Scientist: The target is a DUF4115 domain-containing protein from Deinococcus, possibly just one domain of it: MTIRFAGQSWVRVTDREGQVLYEGVPPVGSVVKYPPGVSVRAGNAGAVQVRVGGGPEQAMGGAGQVVTRQY

The starting binder is an antibody Fv, numbered sequentially along each chain: VH: QVQLVQSGAEVKKPGASVKVSCKASGYNFTIYEINWVRQATGQGLEWMGGMNPHFDYAGYAQKFQGRVTMTTNTAISTAYMELSSLRSEDTAVYYCVRIPFYDGGYSFSAVTDPWGQGTLVTVSS VL: QSVLTQPPSASGTPGQRVTISCSGSSSNIGRDYRSWYQQLPGTAPKLLIYSNNKRPSGVPDRFSGSKSGTSASLAIGGLQSEDEADYYCAAPYYSGGLRTVFGGGTRLTVL

Structure prediction before any mutation:
């Protein structure tokens, strides 16, 4: 899966075993890949764009919304 | 227990460069940023910049842009700050700090914890 | 760009309650949170309060934080001689991945 940070958001990325892989505020415009099965929590979900496999890029939620999603 | 251990004190002449190291232990180095903060004698804390090892990205305060470079060697969990064209005004204690994230519900809080022990850099003619 | 403003000094006697103010503007999202750091003479700063009013493990409950609008306060109840230190407020600050802006600091004297 691929995450693009279109705007400022804090995020916490956790693997299936509960290990934190990243926690902070990524640079705006950055793109990162994670293995399947991560959980992502975002403080500004509208700014966090996620693409799973060959599928469409989608925001995690609305602007300013705190969202946790399992991918 | 999370620790940041810095390199020892340095004495430099004006125009020289200094490179301060910061070795992290007790956590996975790539998860959190390392920032650098300095403090001249009797003065306040001055943020210099940060290095995000996860994204291999450094951001600098405007005052230091062009004179500072922040890097990491993730294999040895070590962050570096290099300041060039030193002036007497650069005499200060230089701290590395980790930026943990504290979830505040709908908002977030990023704080400096822990701090390294500090590295005194003295710039004198 | 926003500046965090603290009084340069504060004082109290043992047993008193002292407050230290921290004023900022509301121009950035990160300005909604305050943290506080204690710096004893000759030492690195230590985190005292985060997320406006939360204490890390090991910080006595006589230290408390509050925030109303863009103004924050650190309160120290039951003042002790070891509380004589410099106190800094800070807020998150984002500009291409940047992290923290600090107030100018308050020198607390215990009389």
């Amino acid at each position: 899966m691929t995450i693009r940070f279109a705007g400022q958001s804090w995020v916490r990325v956790t693997d299936r075993e509960g290990q934190v892989l990243y926690e902070g505020v990524p640079p705006v415009g950055s793109v990162v890949k994670y293995p399947p099965g991560v959980s992502v929590r975002a403080g500004n979900a509208g700014a966090v764009q996620v693409r799973v496999g060959g599928g469409p890029e989608q925001a995690m939620g609305g602007a300013g919304q705190v969202v946790t999603r399992q991918y | 227990q999370v620790q940041l251990v810095q390199s020892g004190a340095e004495v430099k002449k004006p125009g020289a460069s200094v490179k301060v190291s910061c070795k992290a232990s007790g956590y996975n180095f790539t998860i959190y940023e390392i920032n650098w903060v300095r403090q001249a004698t009797g003065q306040g804390l001055e943020w210099m910049g940060g290095m995000n090892p996860h994204f291999d990205y450094a951001g600098y305060a405007q005052k230091f842009q062009g004179r500072v470079t922040m890097t990491t060697n993730t294999a040895i969990s070590t962050a570096y700050m290099e300041l060039s064209s030193l002036r007497s005004e650069d005499t200060a204690v230089y701290y590395c700090v980790r930026i943990p994230f504290y979830d505040g519900g709908y908002s977030f809080s990023a704080v400096t914890d822990p701090w390294g022990q500090g590295t005194l850099v003295t710039v004198s003619s | 760009q926003s500046v965090l403003t603290q009084p340069p000094s504060a004082s109290g006697t043992p047993g008193q309650r002292v407050t230290i103010s921290c004023s900022g503007s509301s121009s950035n999202i990160g300005r909604d949170y305050r943290s506080w750091y204690q710096q004893l003479p000759g030492t690195a700063p230590k985190l005292l309060i985060y997320s406006n009013n939360k204490r890390p493990s090991g910080v006595p409950d006589r230290f408390s934080g509050s925030k109303s609008g863009t103004s924050a306060s650190l309160a120290i109840g039951g003042l002790q001689s070891e509380d004589e230190a410099d106190y800094y407020c800070a807020a998150p600050y984002y500009s291409g991945g940047l992290r923290t802006v600090f107030g100018g600091g308050t020198r607390l004297t215990v009389l």

What does the site look like?

Colleague: It spans strands and loops. Heavy I31, Y32, N52, H54, F55 and Y57 gather around the target's Y22, E23 and P27. Heavy CDR3 reaches target W10 and V66, and light Y94 lies against target Q8 and V25. All structures and outcomes here are computed predictions, not measurements.

Scientist: What happens with heavy Y57→V/G105→I?

Colleague: This mutant is predicted to improve binding and becomes the running best. Valine keeps the tyrosine's contact with target P27. Heavy G105 only grazes target W10, R41 and V66, whereas isoleucine rests against V66. That added nonpolar contact may help, though the two mutations aren't separated.

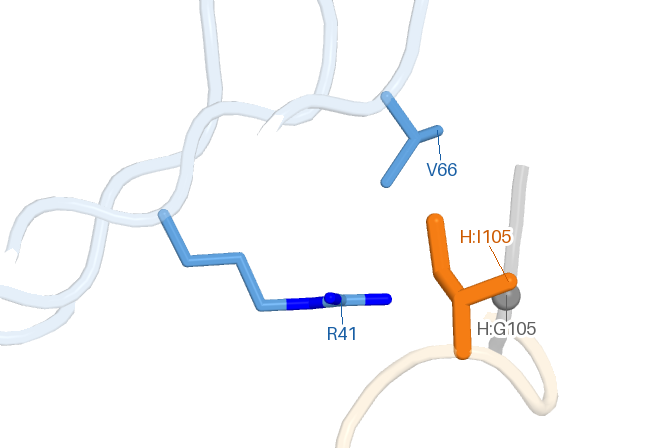
Heavy G105→I near target R41 and V66, with the old side chain gray, the new one orange and target residues blue. Dashes in these pictures mark polar contacts in a single prediction; some don't hold up in repeat predictions, and the text doesn't count them.

Scientist: On that background, what about heavy Y102→N/I105→W?

Colleague: It is expected to be a weaker binder. Heavy Y102 has no lasting target contact to lose, but I105 sits against target V66, where tryptophan may be too bulky. The mutant's placement is uncertain, so that is only an inference.

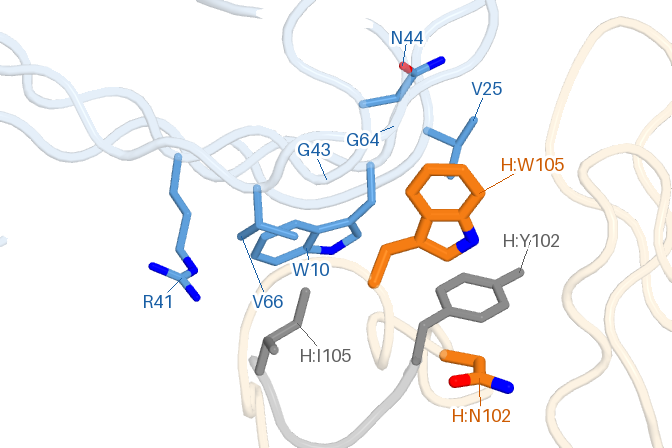
Heavy I105→W/Y102→N, overlaid on the earlier pose, with target W10, R41 and V66.

Scientist: And heavy F55→Q/S107→Q?

Colleague: The pair is predicted to impair binding severely. Heavy F55 nestles among target F5, Y22, P26, P27, S30 and V32, a largely nonpolar pocket that probably suits glutamine poorly. Heavy S107 hydrogen-bonds to target R12 through its backbone. No reliable pose shows what either glutamine does.

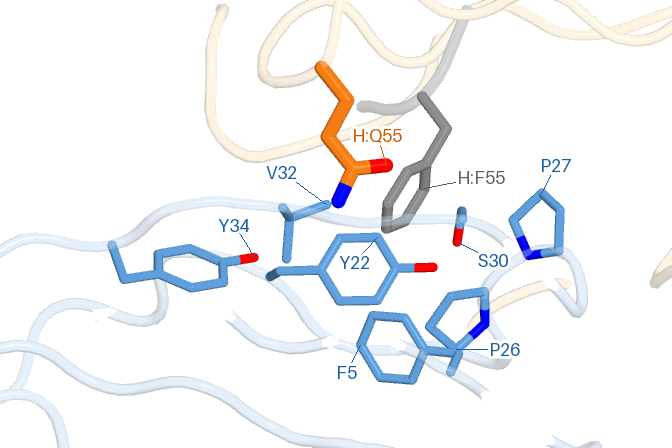
Heavy F55→Q among target F5, Y22, P26, P27, S30 and V32.

Scientist: How does heavy Y32→N/N52→L fare?

Colleague: It is expected to be a much weaker binder, with no dependable placement. Heavy Y32 lies against target E23 and hydrogen-bonds to it, while heavy N52 hydrogen-bonds to target Y22. Asparagine probably lacks the tyrosine's reach, and leucine's side chain cannot hydrogen-bond.

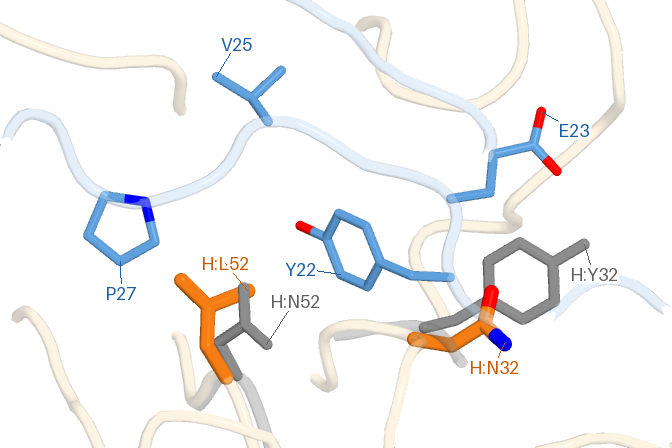
Heavy N52→L/Y32→N, overlaid on the earlier pose, near target Y22 and E23.

Scientist: What does heavy S107→D/F108→D do?

Colleague: It is predicted to impair binding. Heavy D108 forms a salt bridge with target R12, but gives up the phenylalanine's packing against target W10 and E23. Heavy D107 loses the serine's backbone bond to R12. An exposed salt bridge apparently doesn't repay those losses.

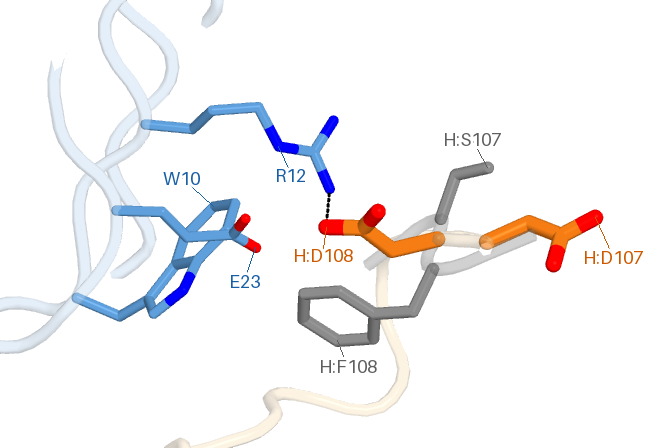
Heavy F108→D/S107→D with target W10, R12 and E23.

Scientist: Take heavy Y32→F with light S95→K/G97→S.

Colleague: That is expected to be a far weaker binder, and its pose is unresolved. Phenylalanine keeps the ring at heavy 32 but drops the hydroxyl, the likely hydrogen-bond partner of target E23. Light S95 and G97 only brush target Q8, though replacing them could still reshape their loop.

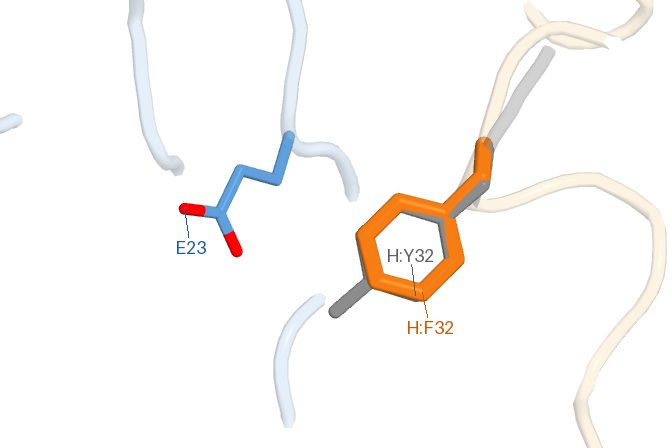
Heavy Y32→F beside target E23.

Scientist: What about heavy F55→Y with light L98→S?

Colleague: These are predicted to impair binding sharply. Tyrosine's hydroxyl may find neither room nor a partner in the pocket around target F5 and V32. Serine would also give up light L98's nonpolar contact with target V25. Without a trustworthy pose, either explanation remains open.

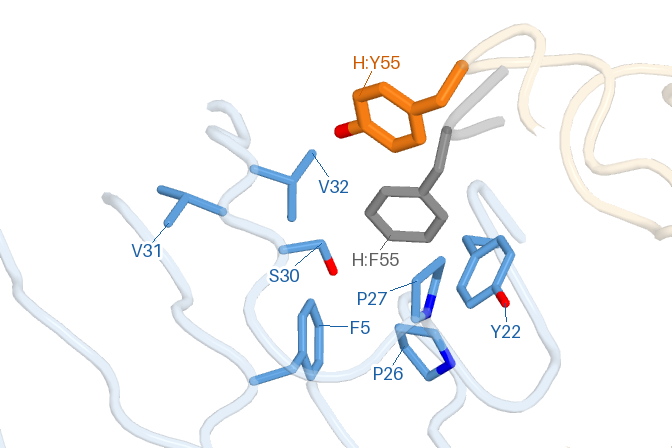
Heavy F55→Y, overlaid on the earlier pose, among target F5, Y22, P26, P27 and V32.

Scientist: And heavy H54→V/S107→W?

Colleague: The mutant is expected to be a much weaker binder and cannot be placed reliably. Heavy H54 lies against target Y22 and Y34 and hydrogen-bonds to Y34; valine offers neither a ring nor a polar group. A bulky tryptophan at heavy 107 might also disturb the backbone bond to target R12.

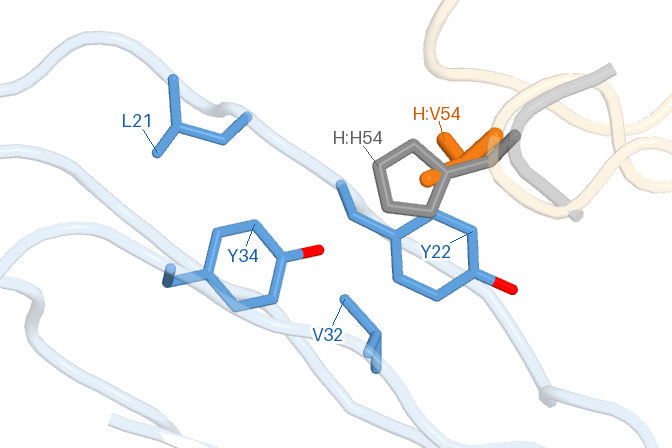
Heavy H54→V near target L21, Y22, V32 and Y34.

Scientist: Where does heavy I31→L/F55→V/Y106→L land?

Colleague: It is predicted to impair binding greatly, leaving the pose uncertain. In the running best, heavy I31 touches target V20 and Y22, and heavy Y106 touches target W10. All three replacements are hydrophobic, but their shapes differ, and valine probably underfills the pocket heavy F55 occupies.

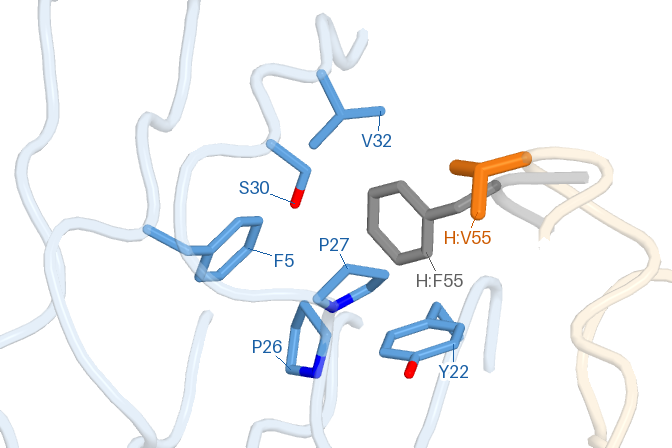
Heavy F55→V, overlaid on the earlier pose, among target F5, Y22, P26, P27 and V32.

Scientist: How about heavy Y102→K/F108→Y?

Colleague: It is expected to be a much stronger binder and becomes the running best. Neither tyrosine nor lysine at heavy 102 holds a steady target contact. Heavy 108 loses its packing against target W10 and E23, while heavy F101 gains contact with W10. The loop may settle differently, but these contacts don't explain so large a gain.

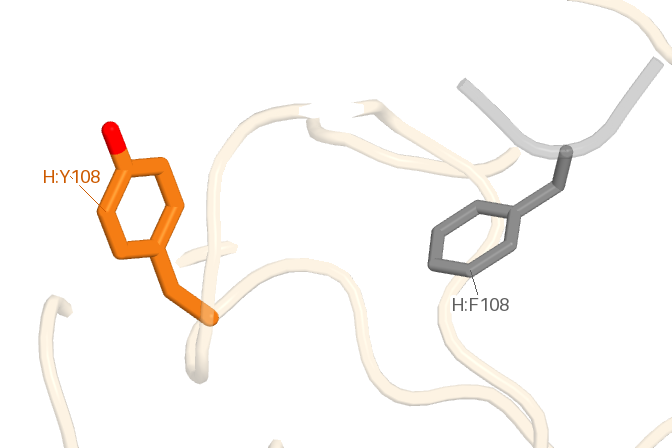
Heavy F108→Y, with the old binder overlaid on the new pose and no target residue close enough to draw.

Scientist: From there, what does heavy I31→L/H54→F do?

Colleague: It is predicted to impair binding severely, with no clear pose. Heavy I31 touches target V20 and Y22 and shares a backbone hydrogen bond with target E23, an arrangement leucine might disturb. Phenylalanine keeps a ring at heavy 54 but cannot make histidine's hydrogen bond to target Y34.

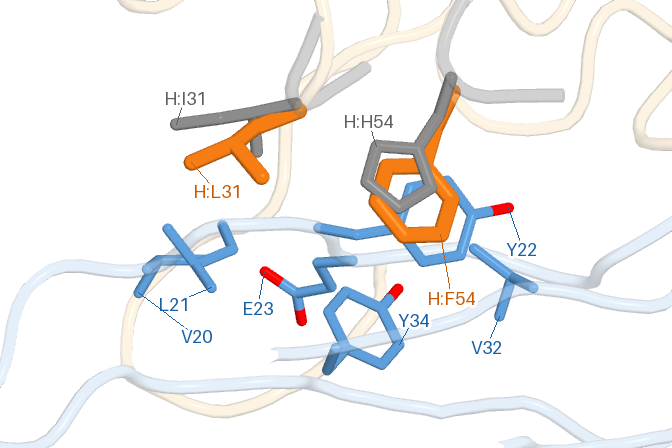
Heavy H54→F/I31→L, overlaid on the earlier pose, with target V20, Y22, E23 and Y34.

Scientist: And heavy I31→F/F55→I?

Colleague: This too is expected to be a far weaker binder, and its placement is doubtful. The swap preserves composition but changes shape. A ring at heavy 31 may crowd target V20 and Y22, while branched isoleucine probably cannot reproduce a flat ring's fit between target Y22 and the prolines.

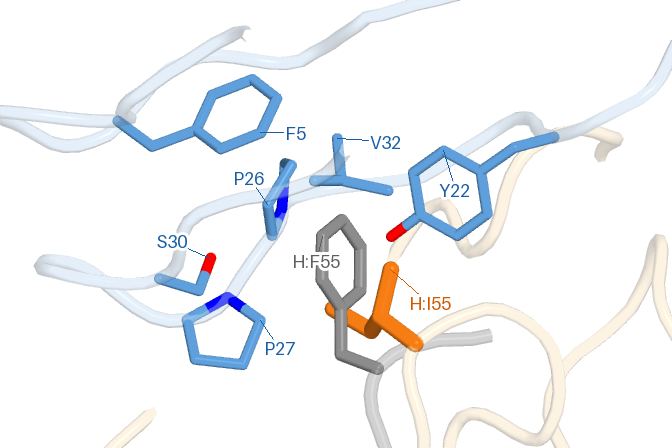
Heavy F55→I, overlaid on the earlier pose, among target F5, Y22, P26, P27 and V32.

Scientist: What comes of heavy H54→S with light L98→I?

Colleague: The combination is predicted to impair binding heavily. Serine can hydrogen-bond, but is probably too short to replace histidine against target Y22 and Y34. Isoleucine might also meet target V25 differently from light L98. The modelled complex is too uncertain to say.

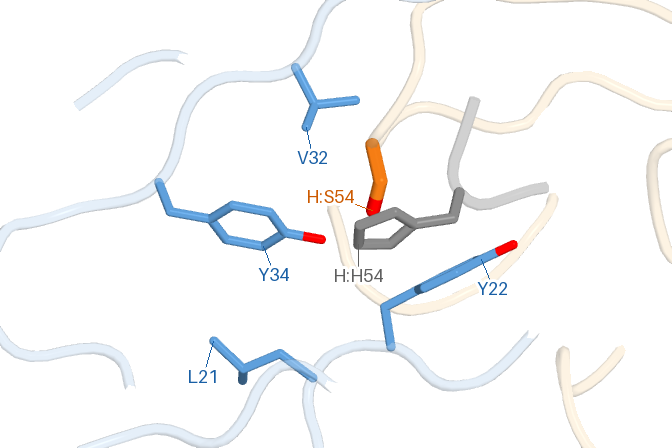
Heavy H54→S near target L21, Y22, V32 and Y34.

Scientist: What about heavy H54→L/V57→F/F101→Y?

Colleague: It is expected to be a much weaker binder. Heavy L54 still touches target Y22 but loses both the packing and the hydrogen bond with target Y34. Heavy F57 keeps valine's contact with target P27, while heavy Y101 lets go of target W10, E23 and G24. The pose shifts, and heavy Y32 loses its bond to E23, suggesting these contacts support one another.

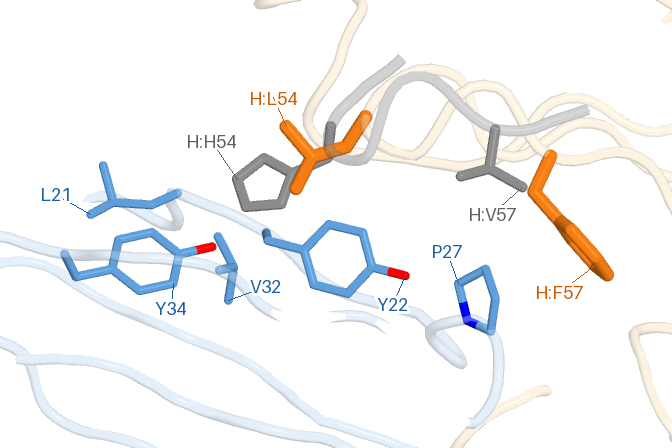
Heavy H54→L/V57→F with target Y22, P27 and Y34.

Scientist: And heavy V57→F/P100→N/S107→G?

Colleague: This is predicted to improve binding, and it takes over as the running best. Heavy 57 stays against target P27, heavy 100 has no steady contact before or after, and heavy 107 still only skims target W10. Elsewhere, heavy G104 gains a backbone hydrogen bond to target R41 and heavy Y108 settles against W10, though heavy Y106 leaves target V66. Removing a proline and adding a glycine may let the loop adjust, but no single mutation can be credited.

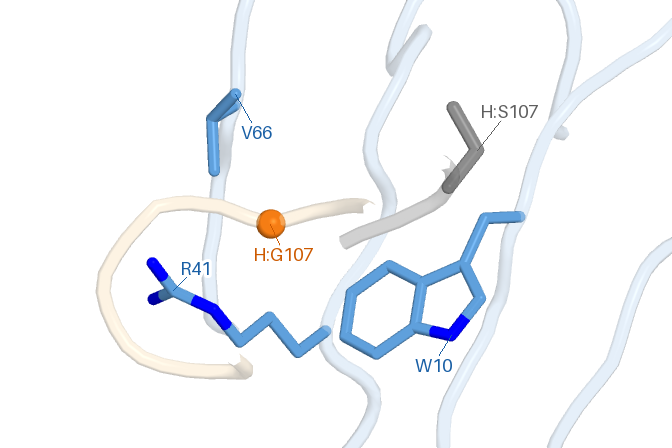
Heavy S107→G near target W10, R41 and V66, with the old binder overlaid on the new pose.

Scientist: On that background, how does heavy Y32→L/N52→D/G107→S do?

Colleague: It is expected to be a far weaker binder, with no convincing pose. Leucine cannot make heavy Y32's hydrogen bond to target E23, and aspartate adds a charge where heavy N52 bonds to target Y22. Serine at heavy 107, near target W10, is tolerated in earlier designs, so the other two mutations are likelier causes.

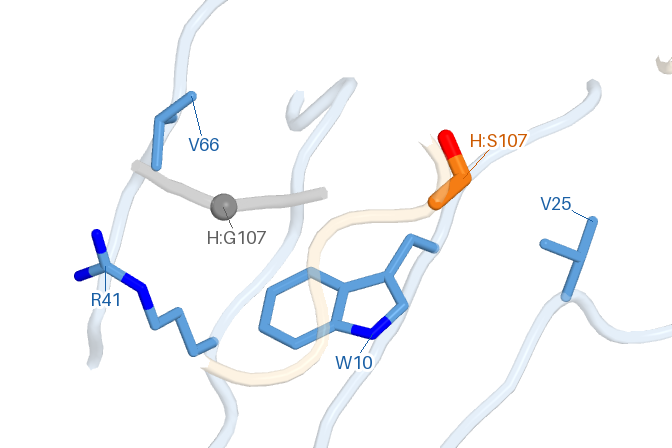
Heavy G107→S, overlaid on the earlier pose, with target W10, V25, R41 and V66.

Scientist: Which design comes out best overall?

Colleague: The one carrying heavy Y57→F/P100→N/Y102→K/G105→I/S107→G/F108→Y, with the light chain unchanged. It has a confidently modelled interface and is expected to be a much stronger binder than the start: VH: QVQLVQSGAEVKKPGASVKVSCKASGYNFTIYEINWVRQATGQGLEWMGGMNPHFDFAGYAQKFQGRVTMTTNTAISTAYMELSSLRSEDTAVYYCVRINFKDGIYGYSAVTDPWGQGTLVTVSS VL: QSVLTQPPSASGTPGQRVTISCSGSSSNIGRDYRSWYQQLPGTAPKLLIYSNNKRPSGVPDRFSGSKSGTSASLAIGGLQSEDEADYYCAAPYYSGGLRTVFGGGTRLTVL

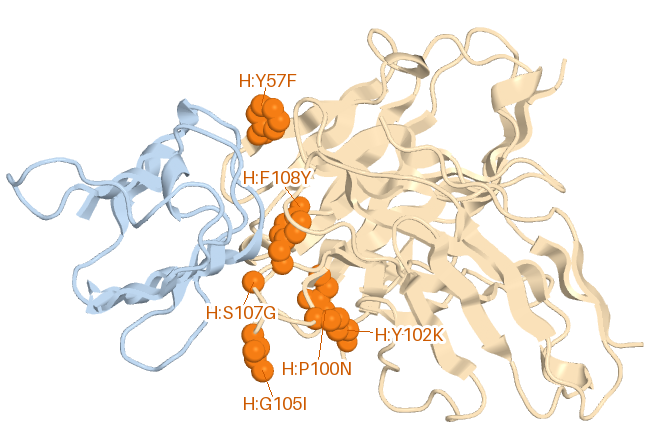
The whole final complex, target pale blue and binder pale orange, with side chains that differ from the start as orange spheres.

Scientist: So what does this target want from a binder?

Colleague: The predictions favor keeping the heavy-chain core: phenylalanine at 55 in the nonpolar pocket, histidine at 54 against target Y22 and Y34, tyrosine at 32 bonded to target E23, asparagine at 52 bonded to target Y22, and isoleucine at 31 against target V20 and Y22. Every mutant touching these fares much worse, although each carries several mutations. Light Y94 and L98 add packing against target V25.

There is more freedom at heavy 57, where valine and aromatic rings all meet target P27, and in heavy CDR3. There the predictions favor aromatic F101 and Y108 against target W10, with the backbone of G104 and I105 bonded to target R41. They argue against resizing core side chains, removing their hydrogen-bonding groups, or trading aromatic packing for a salt bridge.